Engineer: This site on hemerythrin mixes exposed hydrocarbon with charged side chains, so a binder must cover greasy patches without stranding charges away from water. We start from an 85-residue helical minibinder.

Target: MSLIKWNDSFSVKVAEIDKQHQKLIVMINDLNDAMKQGKGKDVLGKIINGLVEYTATHFKTEENYFKQFNYPQALAHKKEHDAFVQKVSEFKDEFEKGKISLTLEVMKFLSDWLRNHIKGTDKHYSQFFNEHGLK

Starting binder: LPPEAERLMQEYKNIVDNAIRTGLMTEDEVQRAAERNFGLSMVGIEEYAEEKGLSDGEIFAIIDVVAKFFLREFKRFQDWLRANQ

Predicted structure:
């Protein structure tokens, strides 16, 4: 049973990017499944490492398209990406130092990211990318 | 809020109250209880959303409220633990 189910309201109308966003949803659901058993901390290291890989792949994909098409809001969008990268780095450091409350903080952070960035900021580029032939 | 999520939130508050009163639970045990009750609260949210016809935005708002509750209650335990060391 999934905490977050992918549906069309998440779509940014670009198939490659939608697929990458679905990978984040899988990570959120996996963390919640472990939390239901009180075992979120036991998988948290894997989740944080997965987020590091996700940012390297996914943000690069979006930022390369911003550069290719000269997206007007590229700099403002990249600032959100940079903040995410910094926050994931902080989570990794805190995890290695044994911070106990980190699991819930990571879950809330990722939920906020889905709501505000993926369903918000990322939607701003949908029409622009589509007008440049990216679907 | 879904009634089952409200029950699990109240249950966790009682667990924290008892942990502070008795001093018998470790920080790890109190954290794992927060994880379990949060995760179980999320199961009931899908059924609640279908019954109420909730949007994704409304679901995320519920997740935010519930997550903040568990973080606040766990912080209350951590503050007590810090003050008694």
């Amino acid at each position: 049973m999934s905490l977050i189910k992918w549906n069309d309201s998440f779509s940014v109308k670009v198939a490659e990017i939608d697929k990458q966003h679905q990978k984040l949803i899988v990570m959120i659901n996996d963390l919640n499944d472990a939390m239901k058993q009180g075992k979120g901390k036991d998988v948290l290291g894997k989740i944080i490492n997965g987020l590091v890989e996700y940012t390297a792949t996914h943000f690069k994909t979006e930022e390369n398209y911003f550069k290719q098409f000269n997206y007007p809001q590229a700099l403002a969008h990249k600032k959100e990406h940079d903040a995410f990268v910094q926050k994931v780095s902080e989570f990794k450091d805190e995890f290695e130092k044994g911070k106990i409350s980190l699991t819930l903080e990571v879950m809330k952070f990722l939920s906020d990211w889905l709501r505000n960035h993926i369903k918000g900021t990322d939607k701003h580029y949908s029409q622009f990318f589509n007008e440049h032939g990216l679907k | 809020l879904p009634p089952e999520a409200e029950r699990l939130m109240q249950e966790y508050k009682n667990i924290v109250d008892n942990a502070i009163r008795t001093g018998l639970m470790t920080e790890d045990e109190v954290q794992r209880a927060a994880e379990r009750n949060f995760g179980l609260s999320m199961v009931g949210i899908e059924e609640y959303a279908e019954e109420k016809g909730l949007s994704d935005g409304e679901i995320f708002a519920i997740i935010d409220v519930v997550a903040k509750f568990f973080l606040r209650e766990f912080k209350r335990f951590q503050d007590w633990l810090r003050a008694n060391q």

Analyst: Every structure and binding effect here is computed, and none is measured. Each candidate carries replacements in the binder and is compared with the working design, the best so far.

Engineer: Would Leu40 to Ile with Ala61 to Leu be preferred over the starting binder?

Analyst: No; neither design is predicted to bind better. On helix 2, Ile40 rests against target Lys36, which leucine only grazed. On helix 3, position 61 loses its faint contact with target Arg115. The starting design stays.

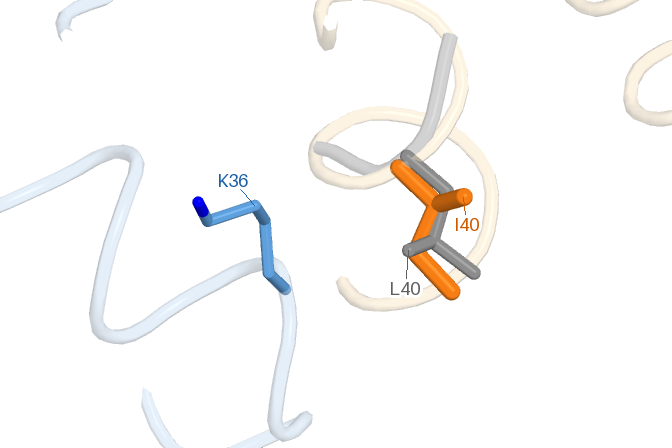
Leu40 to Ile beside target Lys36, with the old side chain gray, the new orange and target residues blue. Each close-up shows one of several predicted models, with close polar atoms joined by dashes; the text follows the consensus of the predictions, so the two can differ.

Engineer: Would Arg36 to Tyr with Gly39 to Ala strengthen the modelled grip?

Analyst: Yes, predicted binding strengthens, and this becomes the working design. On helix 2, Tyr36 trades a backbone hydrogen bond with target Met35 for packing against target Gln37 and Gly38. Ala39 settles on target Lys36, which also gains a salt bridge from binder Glu4. Closer packing and less positive charge near that lysine may both help.

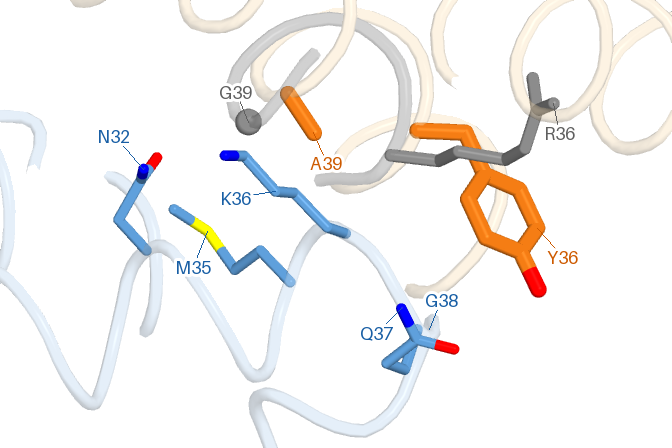
Arg36 to Tyr and Gly39 to Ala near target Met35, Lys36, Gln37 and Gly38.

Engineer: Does Glu35 to Asp with Ile63 to Leu improve or worsen predicted binding?

Analyst: It worsens it, so both are dropped. The shorter Asp35 on helix 2 keeps a hydrogen bond to the target's Gly40 backbone but loses one to its Thr103. Leu63 on helix 3 touches target Leu3 and Ser111, as isoleucine did.

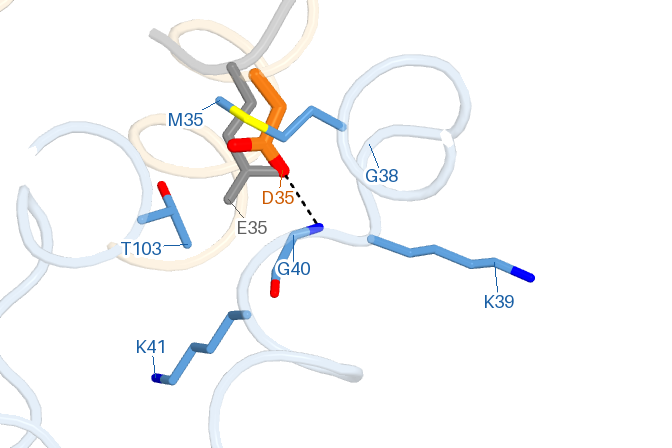
Glu35 to Asp near target Met35, Gly40 and Thr103.

Engineer: Would Glu35 to Asp with Glu46 to Met likely compromise the hold?

Analyst: Unlikely; the predicted hold is about the same, so the working design stays. Here Asp35 bonds to target Thr103 but loses target Gly40. Met46, also on helix 2, still touches the target's Leu3 but gives up polar links to its Asn32 and Lys36. Aspartate seems tolerable in this combination.

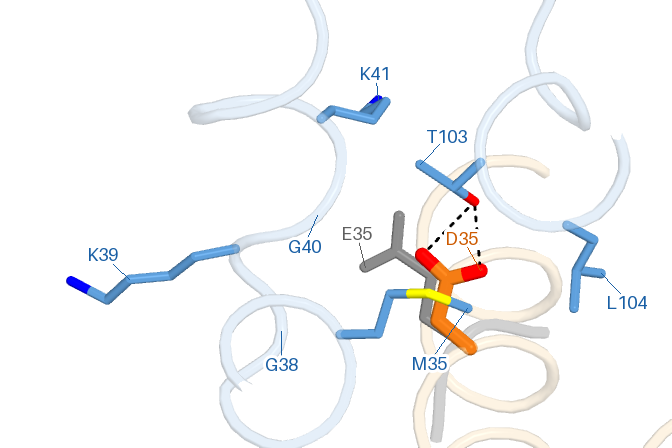
Glu35 to Asp near target Met35, Thr103 and Leu104.

Engineer: Are Glu4 to Lys, Glu50 to Met and Ile63 to Thr together predicted to strengthen or weaken binding?

Analyst: To weaken it greatly, with no reliable placement of the binder. Glu4 on helix 1 and Glu50 on helix 2 paired with target Lys36 and Lys5, respectively. Losing those acids, or the hydrophobic bulk of Ile63, could be responsible.

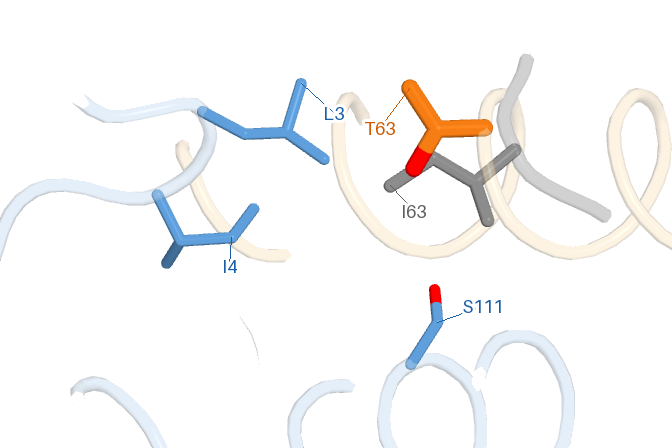
Ile63 to Thr, overlaid on the earlier pose, near target Leu3, Ile4 and Ser111.

Engineer: Would Ala39 to Asp with Ala67 to Trp be preferred over the working design?

Analyst: No, the working design is predicted to bind far better, and the candidate's position is uncertain. Ala39 lay against target Lys36, and Ala67, on helix 3, against target Lys108. Such close spots may lack room for charge or bulk.

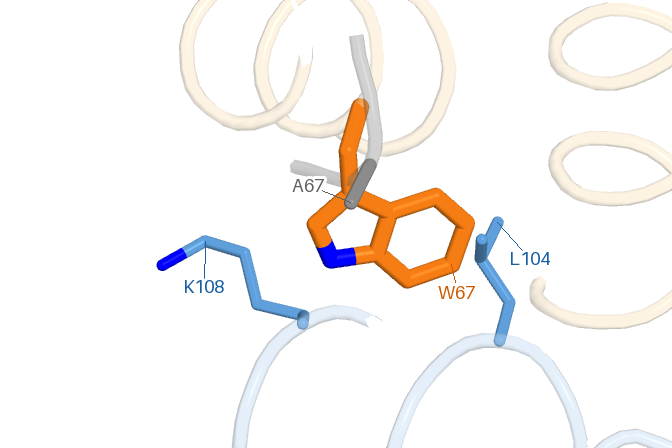
Ala67 to Trp near target Leu104 and Lys108.

Engineer: Would Phe38 to Met with Asp64 to Tyr strengthen the computed grip?

Analyst: No, the computed grip weakens sharply. Met38 on helix 2 still meets target Met35, Leu104 and Met107, though perhaps less snugly than a ring. Tyr64 on helix 3 replaces a salt bridge to target Lys108 with packing. Either change could be costly.

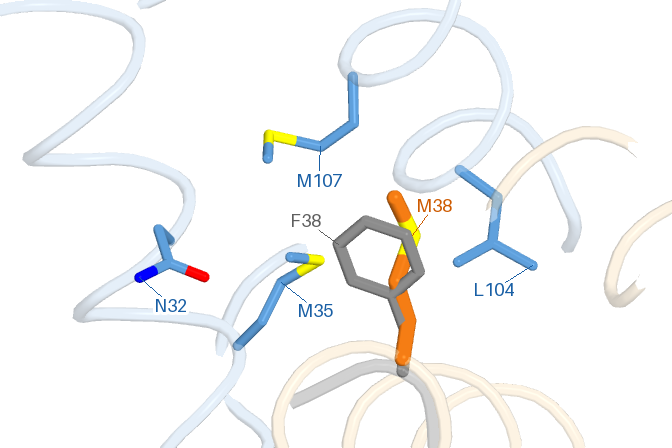
Phe38 to Met among target Met35, Leu104 and Met107.

Engineer: Does Gln31 to Met with Arg32 to Lys improve or worsen predicted binding?

Analyst: It improves it, and both helix 2 replacements carry forward. Met31 extends glutamine's contact with the target's Ile100 to its Ser101 and Leu104, plausibly suiting that largely greasy patch. Lys32 adds a hydrogen bond to the target's Gly38 backbone, although binder Glu35 loses its hydrogen bonds.

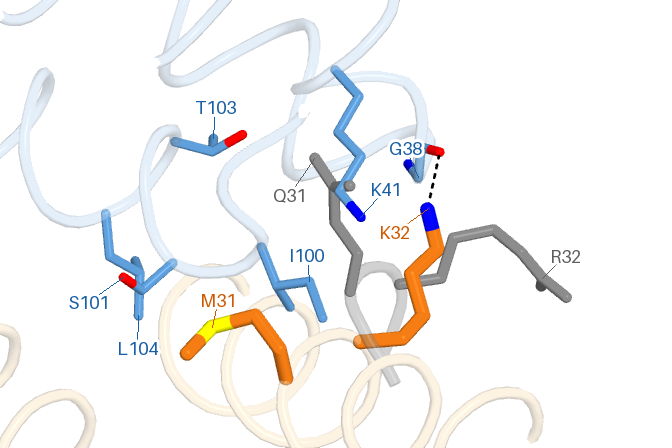
Gln31 to Met and Arg32 to Lys near target Gly38, Ile100, Ser101 and Leu104.

Engineer: Would Met42 to Glu with Lys68 to Glu likely compromise the hold?

Analyst: Yes, the predicted loss is severe, and no trustworthy arrangement emerges. Met42 on helix 2 covered target Leu3 and Asn32, while Lys68 on helix 3 leaned on target Lys108. Putting a carboxylate against leucine is one plausible cost.

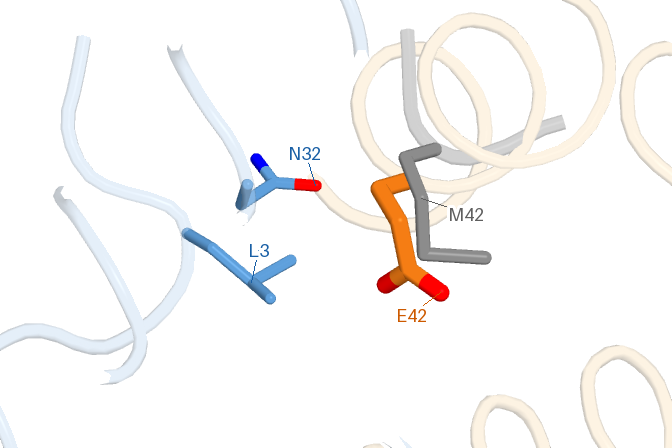
Met42 to Glu near target Leu3 and Asn32.

Engineer: Are Val43 to Glu, Glu46 to Met and Phe60 to Asn predicted to strengthen or weaken binding?

Analyst: To strengthen it, giving a new working design. On helix 2, Glu43 forms a salt bridge with target Lys36, where valine only packed, while Met46 leaves that lysine and covers target Leu3 and Ile4. On helix 3, Asn60 exchanges broad aromatic packing for a hydrogen bond to target Asn116. The binder also shifts, so no single replacement gets the credit.

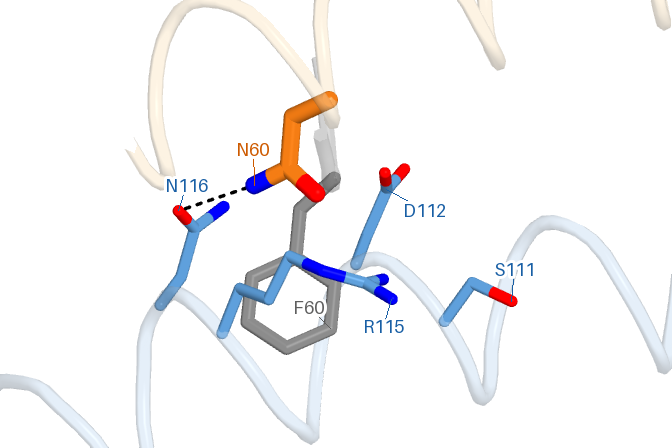
Phe60 to Asn near target Arg115 and Asn116, with the old binder overlaid on the new pose.

Engineer: Would Leu40 to Ala with Phe70 to Trp be preferred for engaging the target?

Analyst: No, the working design is expected to bind much better. Ala40 loses leucine's contact with target Lys36, while Trp70 on helix 3 still meets target Leu104. Lost packing or an oversized ring might explain it.

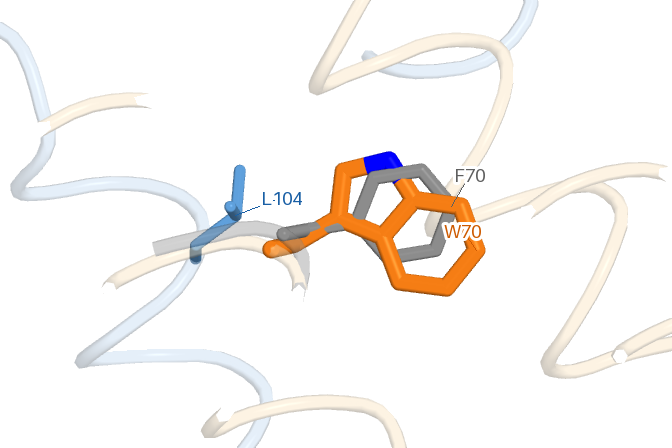
Phe70 to Trp beside target Leu104.

Engineer: Would Phe38 to Met, Asp64 to Ala and Phe74 to Asn strengthen the modelled grip?

Analyst: No, predicted binding weakens. Met38 loses target Met35, Ala64 cannot pair with target Lys108, and Asn74 on helix 3 leaves the target's Ile100 and Ser101 for its Leu104. The effects cannot be separated.

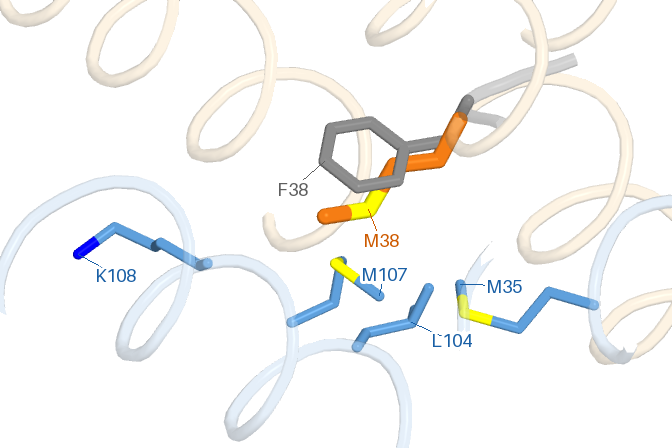
Phe38 to Met near target Met35, Leu104, Met107 and Lys108.

Engineer: Does Met46 to Trp with Leu71 to Glu improve or worsen predicted binding?

Analyst: It worsens it. Trp46 keeps methionine's partners and adds target Arg115. Glu71 on helix 3 stays on target Leu104 but loses target Glu105; an acid probably sits poorly beside hydrocarbon and another acid.

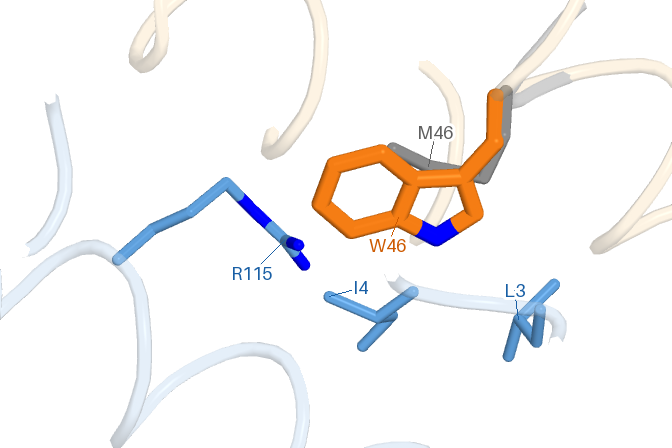
Met46 to Trp near target Leu3, Ile4 and Arg115.

Engineer: Would Asp56 to Tyr with Asp64 to Ala likely compromise the hold?

Analyst: Yes, the predicted hold is far weaker. Helix 3 loses its salt bridges to target Lys119 and Lys108, suggesting that this basic stretch favors acidic partners.

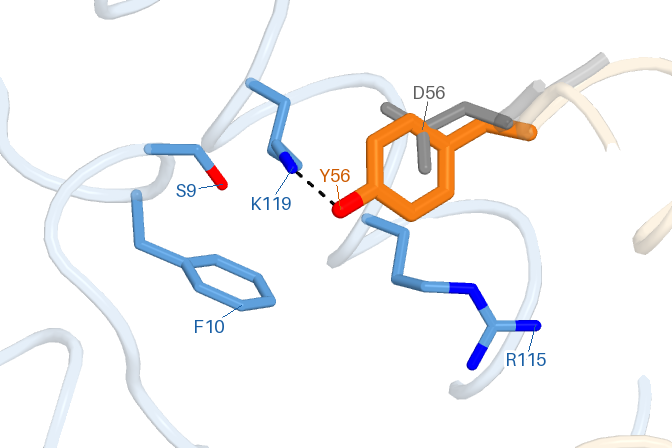
Asp56 to Tyr near target Arg115 and Lys119.

Engineer: Are Glu27 to Ile, Glu35 to Tyr and Asn60 to Ser predicted to strengthen or weaken binding?

Analyst: To weaken it. Ile27 on helix 2 keeps the contact with target Ile100. Tyr35 packs more widely and moves a hydrogen bond from the backbone of target Gly40 to that of target Ile100. Ser60 bonds to target Arg115 instead of Asn116. These contacts don't explain the decline.

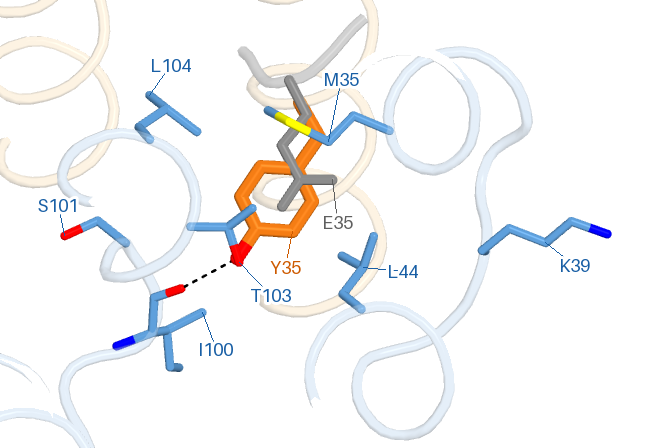
Glu35 to Tyr near target Met35, Leu44, Ile100 and Thr103.

Engineer: Would Asn60 to Tyr, Ile63 to Asn and Ala67 to Glu be preferred over the working design?

Analyst: No, predicted binding is worse. Tyr60 loses the hydrogen bond to target Asn116, Asn63 gains one to target Asp112, and Glu67 remains against target Lys108. Binder Asp56 also loses its salt bridge, which may contribute.

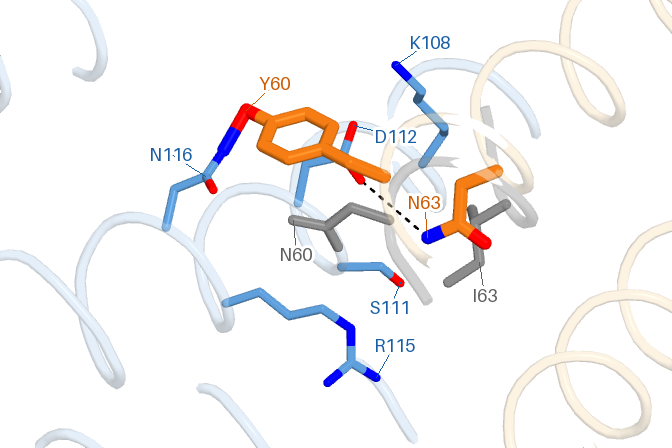
Asn60 to Tyr and Ile63 to Asn near target Lys108, Asp112 and Asn116.

Engineer: Would Pro3 to Glu, Ala33 to Leu and Asn60 to Thr strengthen the computed grip?

Analyst: No, predicted binding stays roughly where it was, and the working design stands. Positions 3 and 33, on helices 1 and 2, make no lasting target contact before or after. Thr60 only brushes target Asn116, so that hydrogen bond appears dispensable.

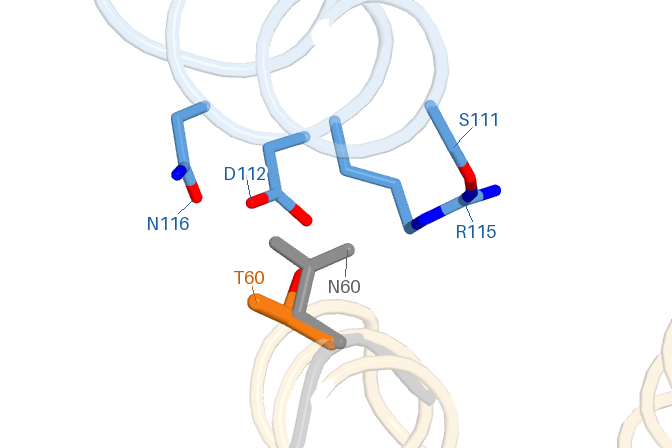
Asn60 to Thr near target Asp112, Arg115 and Asn116.

Engineer: Which design is best overall?

Analyst: The one combining Gln31 to Met, Arg32 to Lys, Arg36 to Tyr, Gly39 to Ala, Val43 to Glu, Glu46 to Met and Phe60 to Asn. It is predicted to bind far better than the start, with a confidently modelled interface.

Final binder: LPPEAERLMQEYKNIVDNAIRTGLMTEDEVMKAAEYNFALSMEGIMEYAEEKGLSDGEINAIIDVVAKFFLREFKRFQDWLRANQ

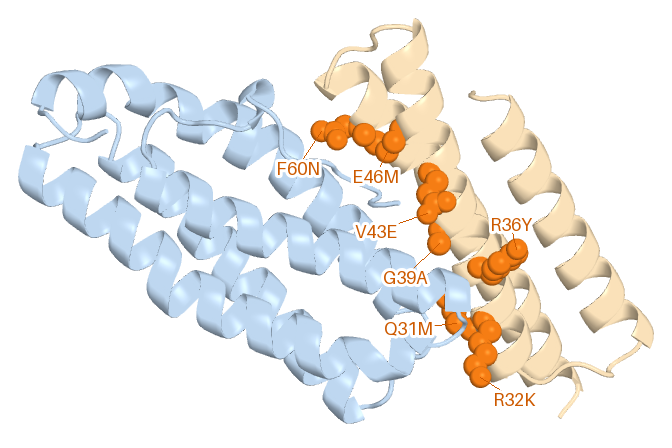
The final complex, with the target pale blue, the binder pale orange and changed side chains as orange spheres.

Engineer: What does this target want from a binder?

Analyst: The predictions favor hydrophobic packing flanked by acids, though grouped replacements make each position's role an inference. Binder Met31, Phe38, Phe70, Leu71 and Phe74 cover the patch around target Ile100 and Leu104, while binder Met42 and Met46 cover target Leu3. Acids at binder positions 43, 56 and 64 pair with target Lys36, Lys119 and Lys108, respectively, and binder Glu35 supplies hydrogen bonds.

They also favor Tyr36 and an aliphatic residue at 40 against target Lys36, alanine at binder positions 39 and 67, and a compact polar residue such as asparagine or threonine at 60. They argue against removing the acids at 56 and 64, putting charge at 42 or 71, enlarging those alanines, or replacing the phenylalanines at 38, 70 and 74.